# Shaping a helical minibinder against a bacterial monooxygenase

Our starting design is a 92-residue minibinder that lays its first helix across the helices and strands of its target, an antibiotic biosynthesis monooxygenase from Acetobacteraceae. All structures and binding changes here come from computation, not from experiments.

The target: MFTIVRKFRLTRGAAEEVARRVQEGFVPLLRELPGFRGYYLFDGGPDVLVSIRIFDTADEALASNETAANWIRDNILEFVKGMPEVMAGDVLVTASSLP

The starting binder: MSWEAIIDLIIYGLLYISYIVEKRKELTEKQIKQLEQDLRIIKKFIKELEKYIKEKGSSKKLRKKLKKYEKRFKKLSKIVKKFRKEYEKRKS

The predicted pose of the binder on its target:
Amino acid sequence: MFTIVRKFRLTRGAAEEVARRVQEGFVPLLRELPGFRGYYLFDGGPDVLVSIRIFDTADEALASNETAANWIRDNILEFVKGMPEVMAGDVLVTASSLP
Amino acid sequence: MSWEAIIDLIIYGLLYISYIVEKRKELTEKQIKQLEQDLRIIKKFIKELEKYIKEKGSSKKLRKKLKKYEKRFKKLSKIVKKFRKEYEKRKS
């Protein structure tokens, strides 16, 4: 399992609108991608959002990069300030609550 | 940094810089400096991707992507240089 993490700095007050667009437009797109396992977008502080994309394999996660970049260009790039911070790697430990 | 993260950053960085330069007639010196720094970072990661491809062998798809990134990078570098030259003319 493989994870890509991006930290986005946003224009003032844009986090709510970005989250709404991600929920309505990006999440359905991700669900159609091969190997898609999960997605989280969380509040990283004042005008900061952090996204987590999780896939079965590194190749499938890598294949999602252009899809994600194109969606961001077309839908939310007007709200983004500067280049994101990016981390990615193999999932070494998994755990979840409850069966 | 994993090579998957390197590719993600290259793709996003090129799109971000393209968005900034295509939407504006003029840039401040601070904006130009930031774009010049961003281009240096992207150039470094393109070079790292080149090295990875050379050392590991490569698919035709990955080599084609690298050529695409290099072409986009060169185009954007020329545009940012134009903004720098125009800024220097205004400053004098």

Let's walk along that helix. At one end, binder Trp3, Glu4 and Ile7 gather around target Leu62. In the middle, binder Asp8 and Tyr12 face a surface where the target's strands meet a helix. Farther on, binder Tyr16 and Tyr19 reach the stretch from target Leu77 to Gly82, while the second helix touches target Met83. Each round mutates the best design so far, which we call the template.

## Round 1: D8E

Binder Asp8 forms salt bridges with target Arg6 and Arg53 and touches Asn65 and Val86. Glutamate lengthens it by one carbon.

Predicted affinity is essentially unchanged, and the template stays. Glu8 keeps the same partners, suggesting that either acid can reach them.

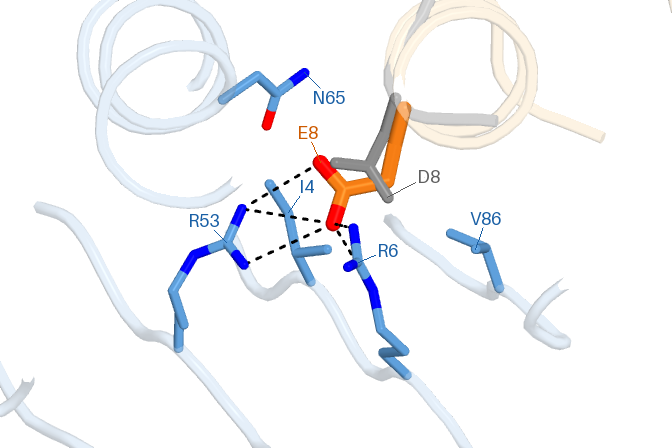
D8E, with the old side chain in gray, the new one in orange, and target residues, including Arg6, Arg53 and Asn65, in blue. Here and below, any dashes link polar atoms that lie close in one sampled model; the discussion ignores those that don't recur across predictions.

## Round 2: Q34D

On the binder's second helix, Gln34 has no lasting contact with the target. It becomes aspartate.

The design ranks higher and becomes the template. Asp34 makes no steady contact either, and binder Tyr12 loses touch with target Leu77, so the contacts don't explain the gain.

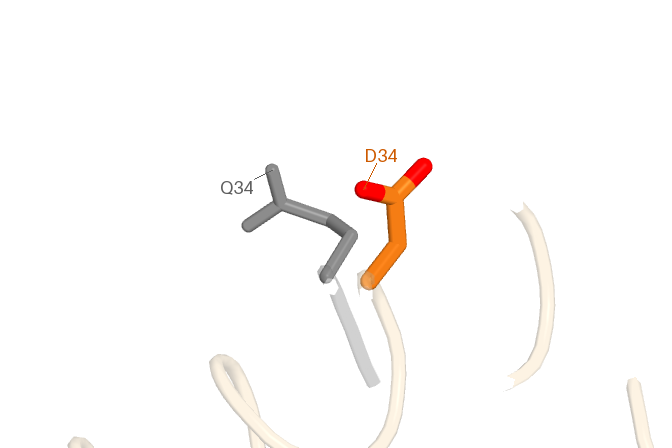
Q34D, with no target residue near enough to draw.

## Round 3: D8T

Back to binder Asp8, paired with target Arg6 and Arg53. Threonine replaces its charge with a hydroxyl and a methyl group.

Predicted affinity rises, and we carry D8T forward. The salt bridges are gone, but Thr8 hydrogen bonds to target Asn65 and still touches Val86, which binder Met1 and Leu9 now reach too. A small, neutral, polar group may be easier to bury here than an acid.

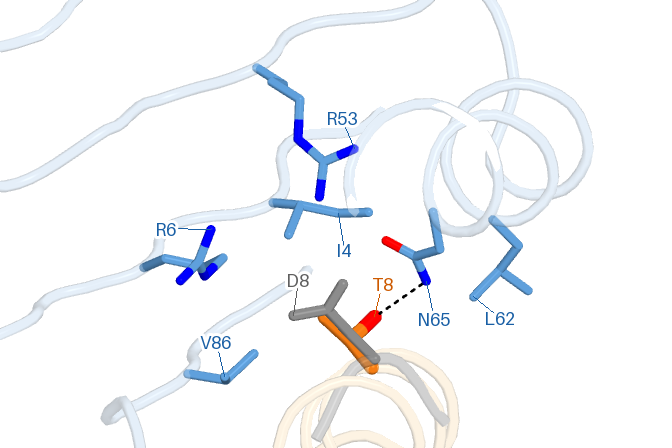
D8T among target Arg6, Arg53, Asn65 and Val86.

## Round 4: Y16R

Binder Tyr16 rests against target Gly82 and hydrogen bonds to its backbone. The mutation puts arginine there.

This is computed to be unfavorable. Arg16 touches target Leu77 and Gly82 without the hydrogen bond. A flexible, charged chain probably fits this loop less well than a flat ring.

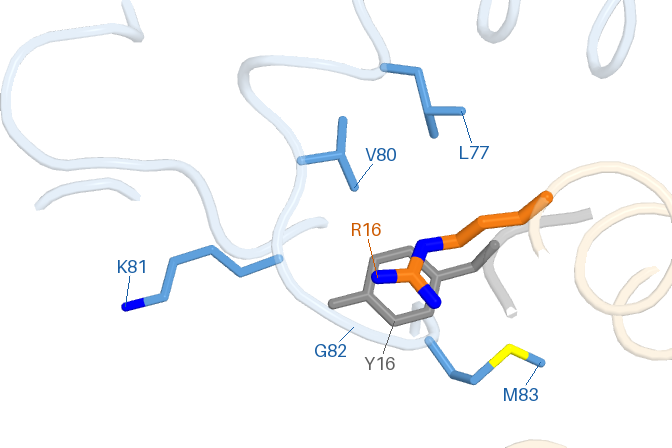
Y16R beside target Leu77, Lys81 and Gly82.

## Round 5: E4R

Now we reverse a charge. Binder Glu4, which lies against target Phe2 and Leu62, becomes arginine.

Predicted affinity falls. Arg4 keeps those neighbors and adds target Ala58, but other contacts slip, including binder Tyr12 with target Pro84. Negative charge generally suits the start of a helix, so the reversal may unsettle this end.

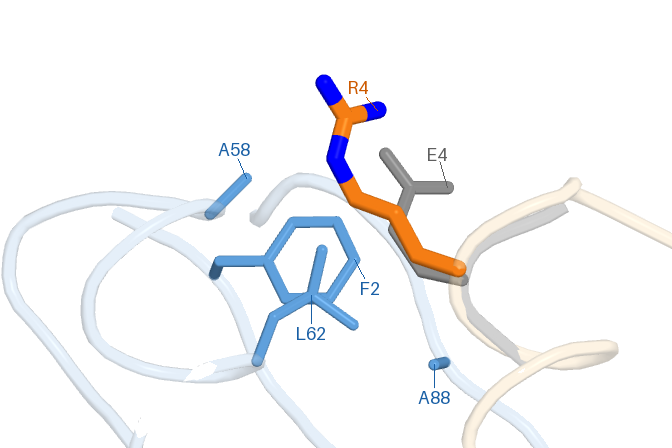
E4R near target Phe2, Ala58 and Leu62.

## Round 6: F45Y

Binder Phe45, on the second helix, makes no persistent target contact. Tyrosine adds a hydroxyl to its ring.

The mutation is predicted to stabilize the complex, and it joins Q34D and D8T in the template. Tyr45 also stays off the target, but binder Tyr12 gains a hydrogen bond to target Asn65. The benefit may be indirect, through the seating of the first helix.

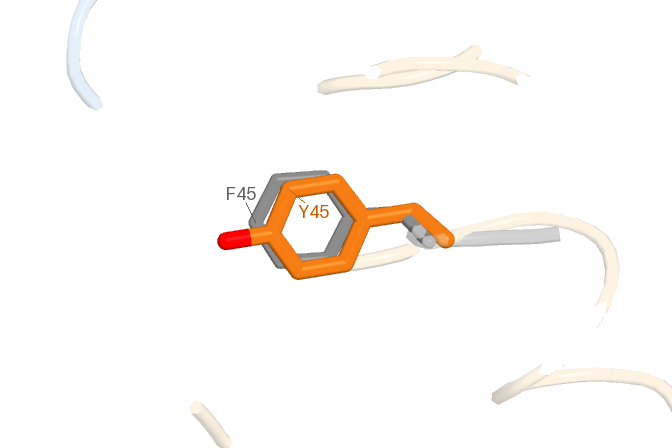
F45Y, with no target residue within drawing range.

## Round 7: L15I

Binder Leu15 nestles among target Ala69, Arg73 and Leu77. Isoleucine moves its branch closer to the backbone.

The result ranks lower. Ile15 retains only Arg73, and the bond from binder Tyr12 to target Asn65 disappears. With size unchanged, shape is the likely cause.

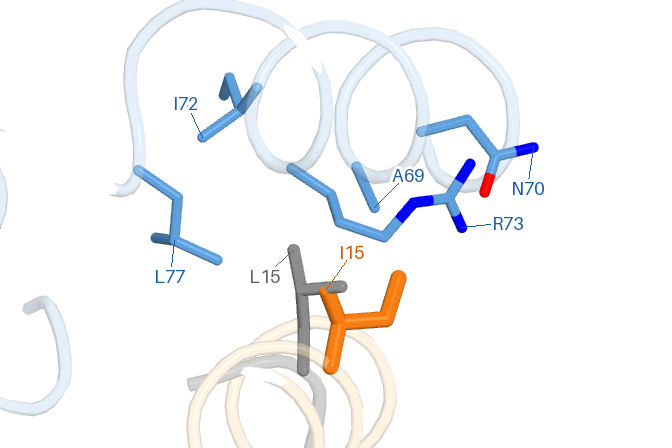
L15I facing target Ala69, Arg73 and Leu77.

## Round 8: L15F

What about an aromatic ring? Phenylalanine replaces binder Leu15 in that same space between target Ala69, Arg73 and Leu77.

Predicted affinity decreases sharply. Phe15 picks up target Asn70 but loses Leu77, and binder Tyr12 again gives up its bond to target Asn65. A new salt bridge from binder Lys68 to target Glu66 does not compensate. Leucine seems to span this patch better than either substitute.

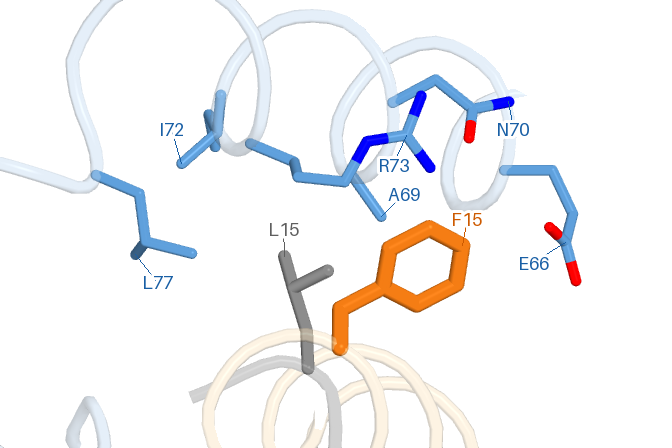
L15F with target Ala69, Asn70, Arg73 and Leu77.

## Round 9: D38S

Binder Asp38 touches target Met83 from the second helix. Serine is smaller and uncharged.

The change is predicted to destabilize the complex. Ser38 still meets Met83, so the local contact offers no explanation. Binder Tyr12 loses its bond to target Asn65 and binder Tyr16 leaves target Lys81, hinting at a wider shift.

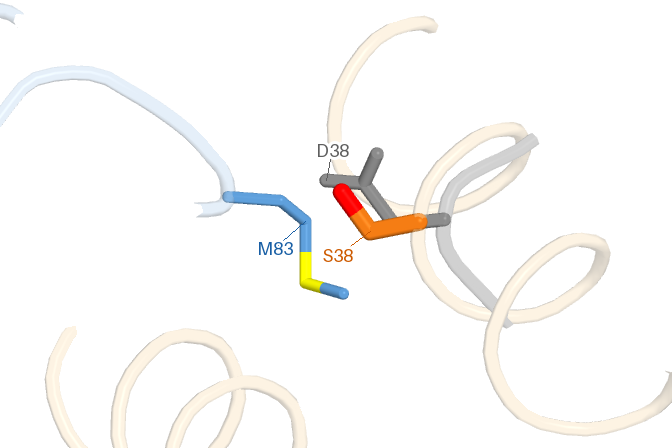
D38S next to target Met83.

## Round 10: Y12W

In this template, binder Tyr12 is surrounded by target Arg6, Ala68, Ala69, Ile72 and Pro84, and hydrogen bonds to Arg53 and Asn65. It becomes tryptophan.

This design ranks far lower. Trp12 keeps the surrounding contacts but loses the hydrogen bonds. The site apparently needs tyrosine's hydroxyl as well as an aromatic surface.

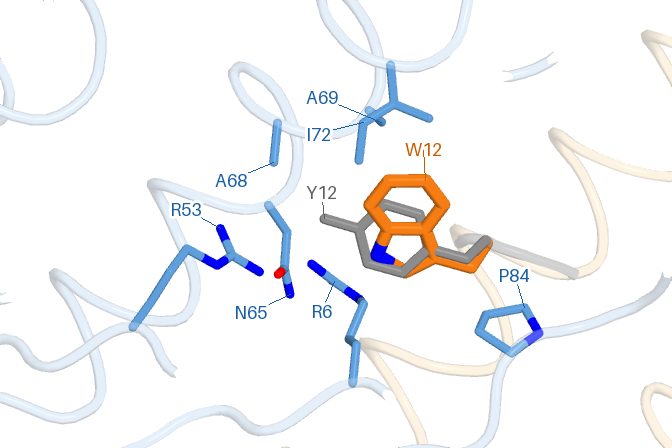
Y12W amid target Arg6, Arg53, Asn65, Ile72 and Pro84.

## Round 11: Y16R

Arginine returns at position 16, now with F45Y present. Here binder Tyr16 touches target Lys81 and Gly82 and bonds to the Gly82 backbone.

Predicted affinity falls steeply. Arg16 bonds to the backbone of target Val80 instead, while binder Tyr12 loses its hydrogen bonds to target Arg53 and Asn65. The ring at position 16 may help hold the middle of the helix in place.

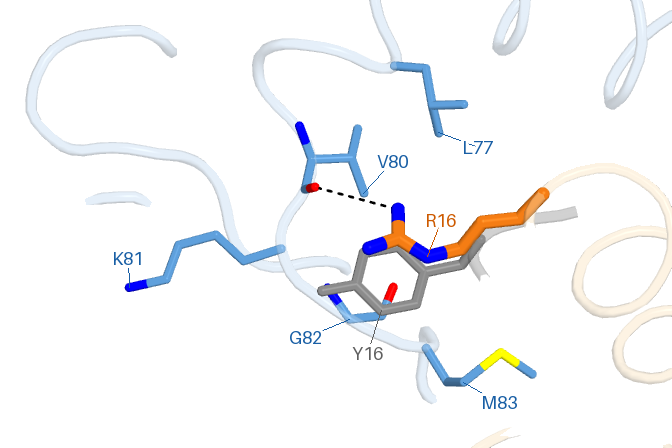
Y16R alongside target Val80, Lys81 and Gly82.

## Round 12: T8V

Binder Thr8 hydrogen bonds to target Asn65 and touches Val86. Valine has nearly the same shape, with a methyl replacing the hydroxyl.

The swap is computed to be strongly unfavorable. Val8 contacts target Ile4, Arg6 and Val86 but leaves Asn65, and binder Tyr12 switches hydrogen bond partners. Such a close comparison points to the hydroxyl as an important part of threonine's fit.

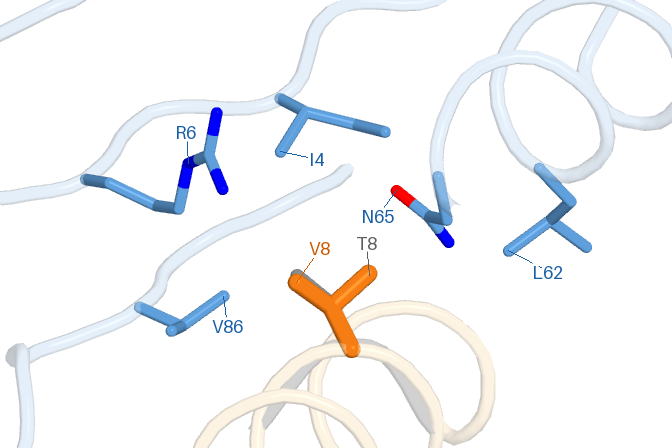
T8V near target Ile4, Arg6, Asn65 and Val86.

## Round 13: Y19P

Binder Tyr19 leans on target Leu77 and Glu78. Proline takes its place.

The design ranks far lower, and its position on the target cannot be predicted reliably, so we have no new contacts to read. Proline removes the aromatic ring and lacks the backbone amide hydrogen a helix uses, so it probably disrupts the binding helix itself.

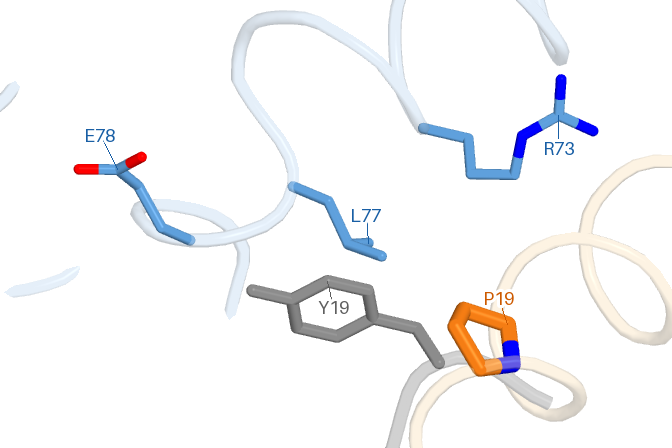
Y19P with target Arg73, Leu77 and Glu78.

## Round 14: E4F

Binder Glu4 has hydrophobic neighbors, target Phe2 and Leu62. This time it becomes phenylalanine.

We see a large decrease in predicted affinity. Phe4 adds target Ala88, but binder Ala5 parts from target Val86 and Met87, and binder Leu9 from target Met83. The ring may lever the helix away from that strand.

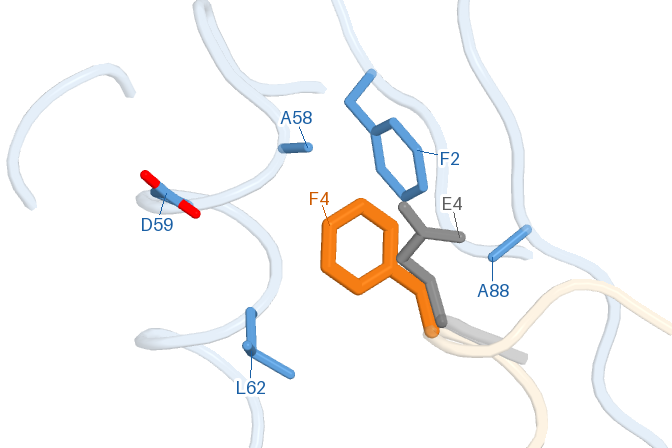
E4F beside target Phe2, Leu62 and Ala88.

## Round 15: E4K

Next, lysine replaces binder Glu4, bringing a flexible, positive side chain to target Phe2 and Leu62.

It is predicted to destabilize the complex substantially. Like arginine, Lys4 reaches target Ala58, while binder Ala5 and Ile7 lose their contacts. Every replacement tried here is larger than glutamate and lacks its negative charge, so either property could matter.

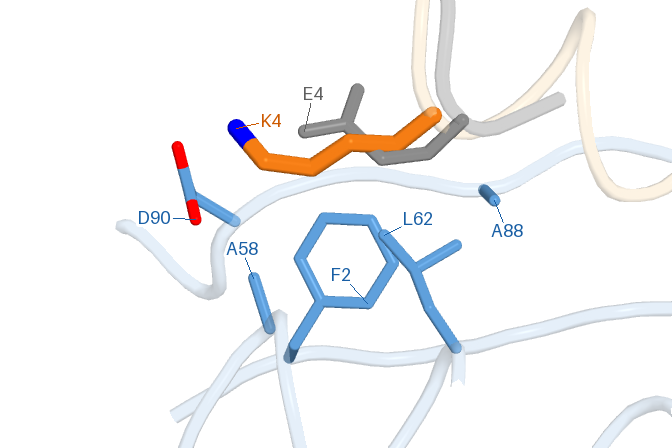
E4K close to target Phe2, Ala58 and Leu62.

## Round 16: A5V

Binder Ala5 sits against the target strand at Val86 and Met87. Valine adds two methyl groups.

Predicted affinity falls markedly. Val5 also reaches target Ala88, but binder Ile7 loses target Leu62, binder Leu9 loses target Met83, and binder Tyr12 no longer bonds to target Asn65. The extra bulk probably acts as a wedge.

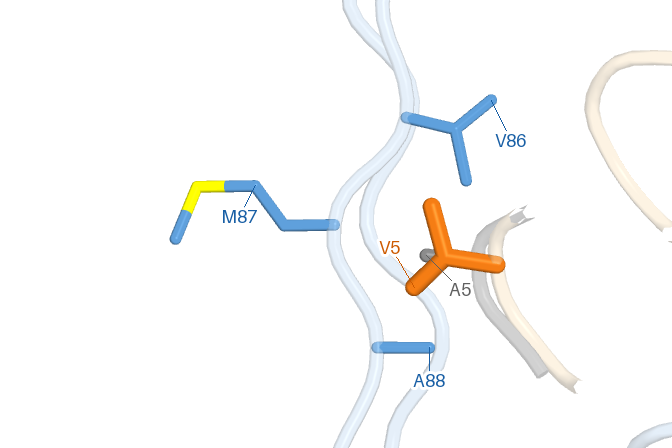
A5V against target Val86, Met87 and Ala88.

## Round 17: L9Y

One helical turn along, binder Leu9 contacts target Met83 and Val86. It becomes tyrosine.

The mutation is computed to be highly unfavorable. Tyr9 keeps those partners, yet binder Ala5, Tyr12 and Tyr16 all lose interactions. The larger ring seems to fit only at its neighbors' expense.

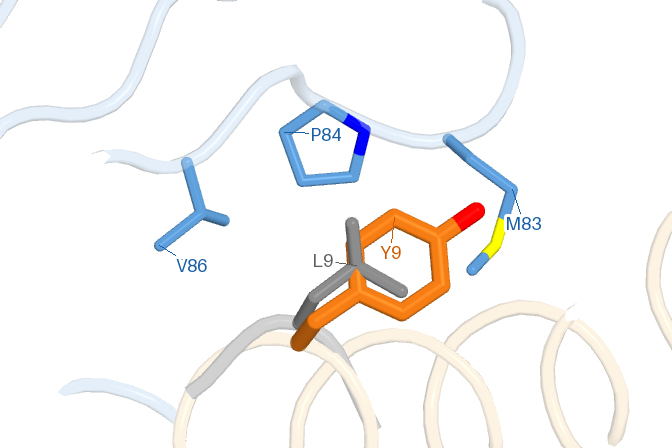
L9Y by target Met83, Pro84 and Val86.

## Round 18: T8L

Binder Thr8, bonded to target Asn65 and touching Val86, now becomes the larger, nonpolar leucine.

This ranks far below the template. Leu8 touches the same residues but cannot make the hydrogen bond, and binder Ala5 and Ile11 lose their contacts. As with valine, the missing hydroxyl is a likely cause, perhaps compounded by bulk.

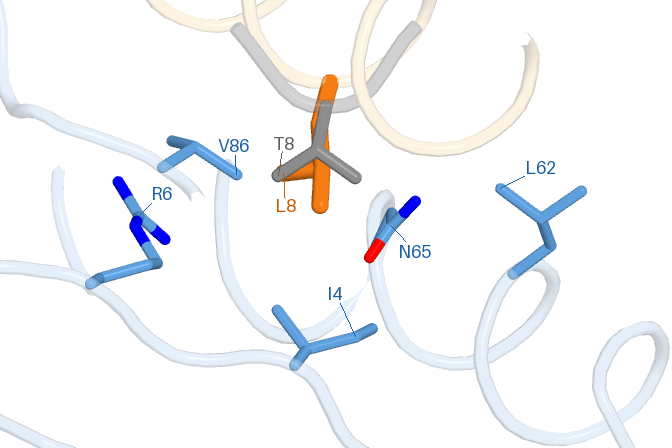
T8L among target Arg6, Asn65 and Val86.

## Round 19: I7V

Binder Ile7 rests on target Leu62. Valine shortens it by one carbon.

Predicted affinity holds about level, so the template keeps isoleucine. Val7 still reaches Leu62, suggesting that the extra carbon contributes little.

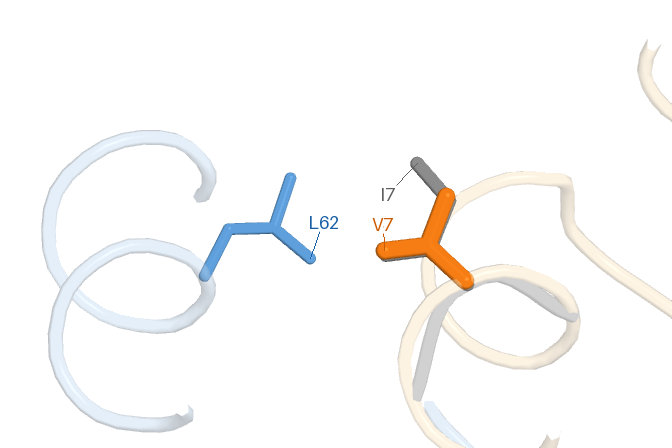
I7V beside target Leu62.

## Q34D/D8T/F45Y: what this target wants

The best design overall is Q34D/D8T/F45Y. It ranks far higher than the start, and its interface is predicted with confidence.

Its sequence: MSWEAIITLIIYGLLYISYIVEKRKELTEKQIKDLEQDLRIIKKYIKELEKYIKEKGSSKKLRKKLKKYEKRFKKLSKIVKKFRKEYEKRKS

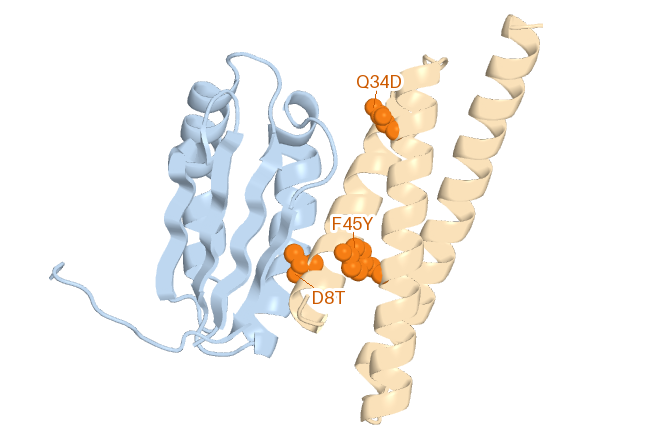
The final complex, with the target in pale blue, the binder in pale orange, and the Q34D/D8T/F45Y side chains as orange spheres.

The predictions favor a closely seated helix with hydroxyl groups at its center. Binder Thr8 and Tyr12 both hydrogen bond to target Asn65, and the tyrosine also bonds to target Arg53. Many lower-ranking designs lose that tyrosine's link to Asn65, even when the mutation lies elsewhere.

Around this center, the predictions favor glutamate at binder position 4, a small alanine at 5, either isoleucine or valine at 7, and leucines at 9 and 15. Tyrosine suits position 16, against the target's Gly82 loop, and aspartate is preferred to serine at 38. Binder Tyr19 covers target Leu77 and Glu78, though only proline is tried in its place. Away from the interface, binder Asp34 and Tyr45 each increase predicted affinity, for reasons that remain uncertain.

The predictions argue against extra bulk at binder positions 4, 5, 9, 12 and 15, positive charge at 4 or 16, nonpolar side chains at 8, and proline within the binding helix. When a mutation gains a contact on this target, check what the rest of the helix gives up.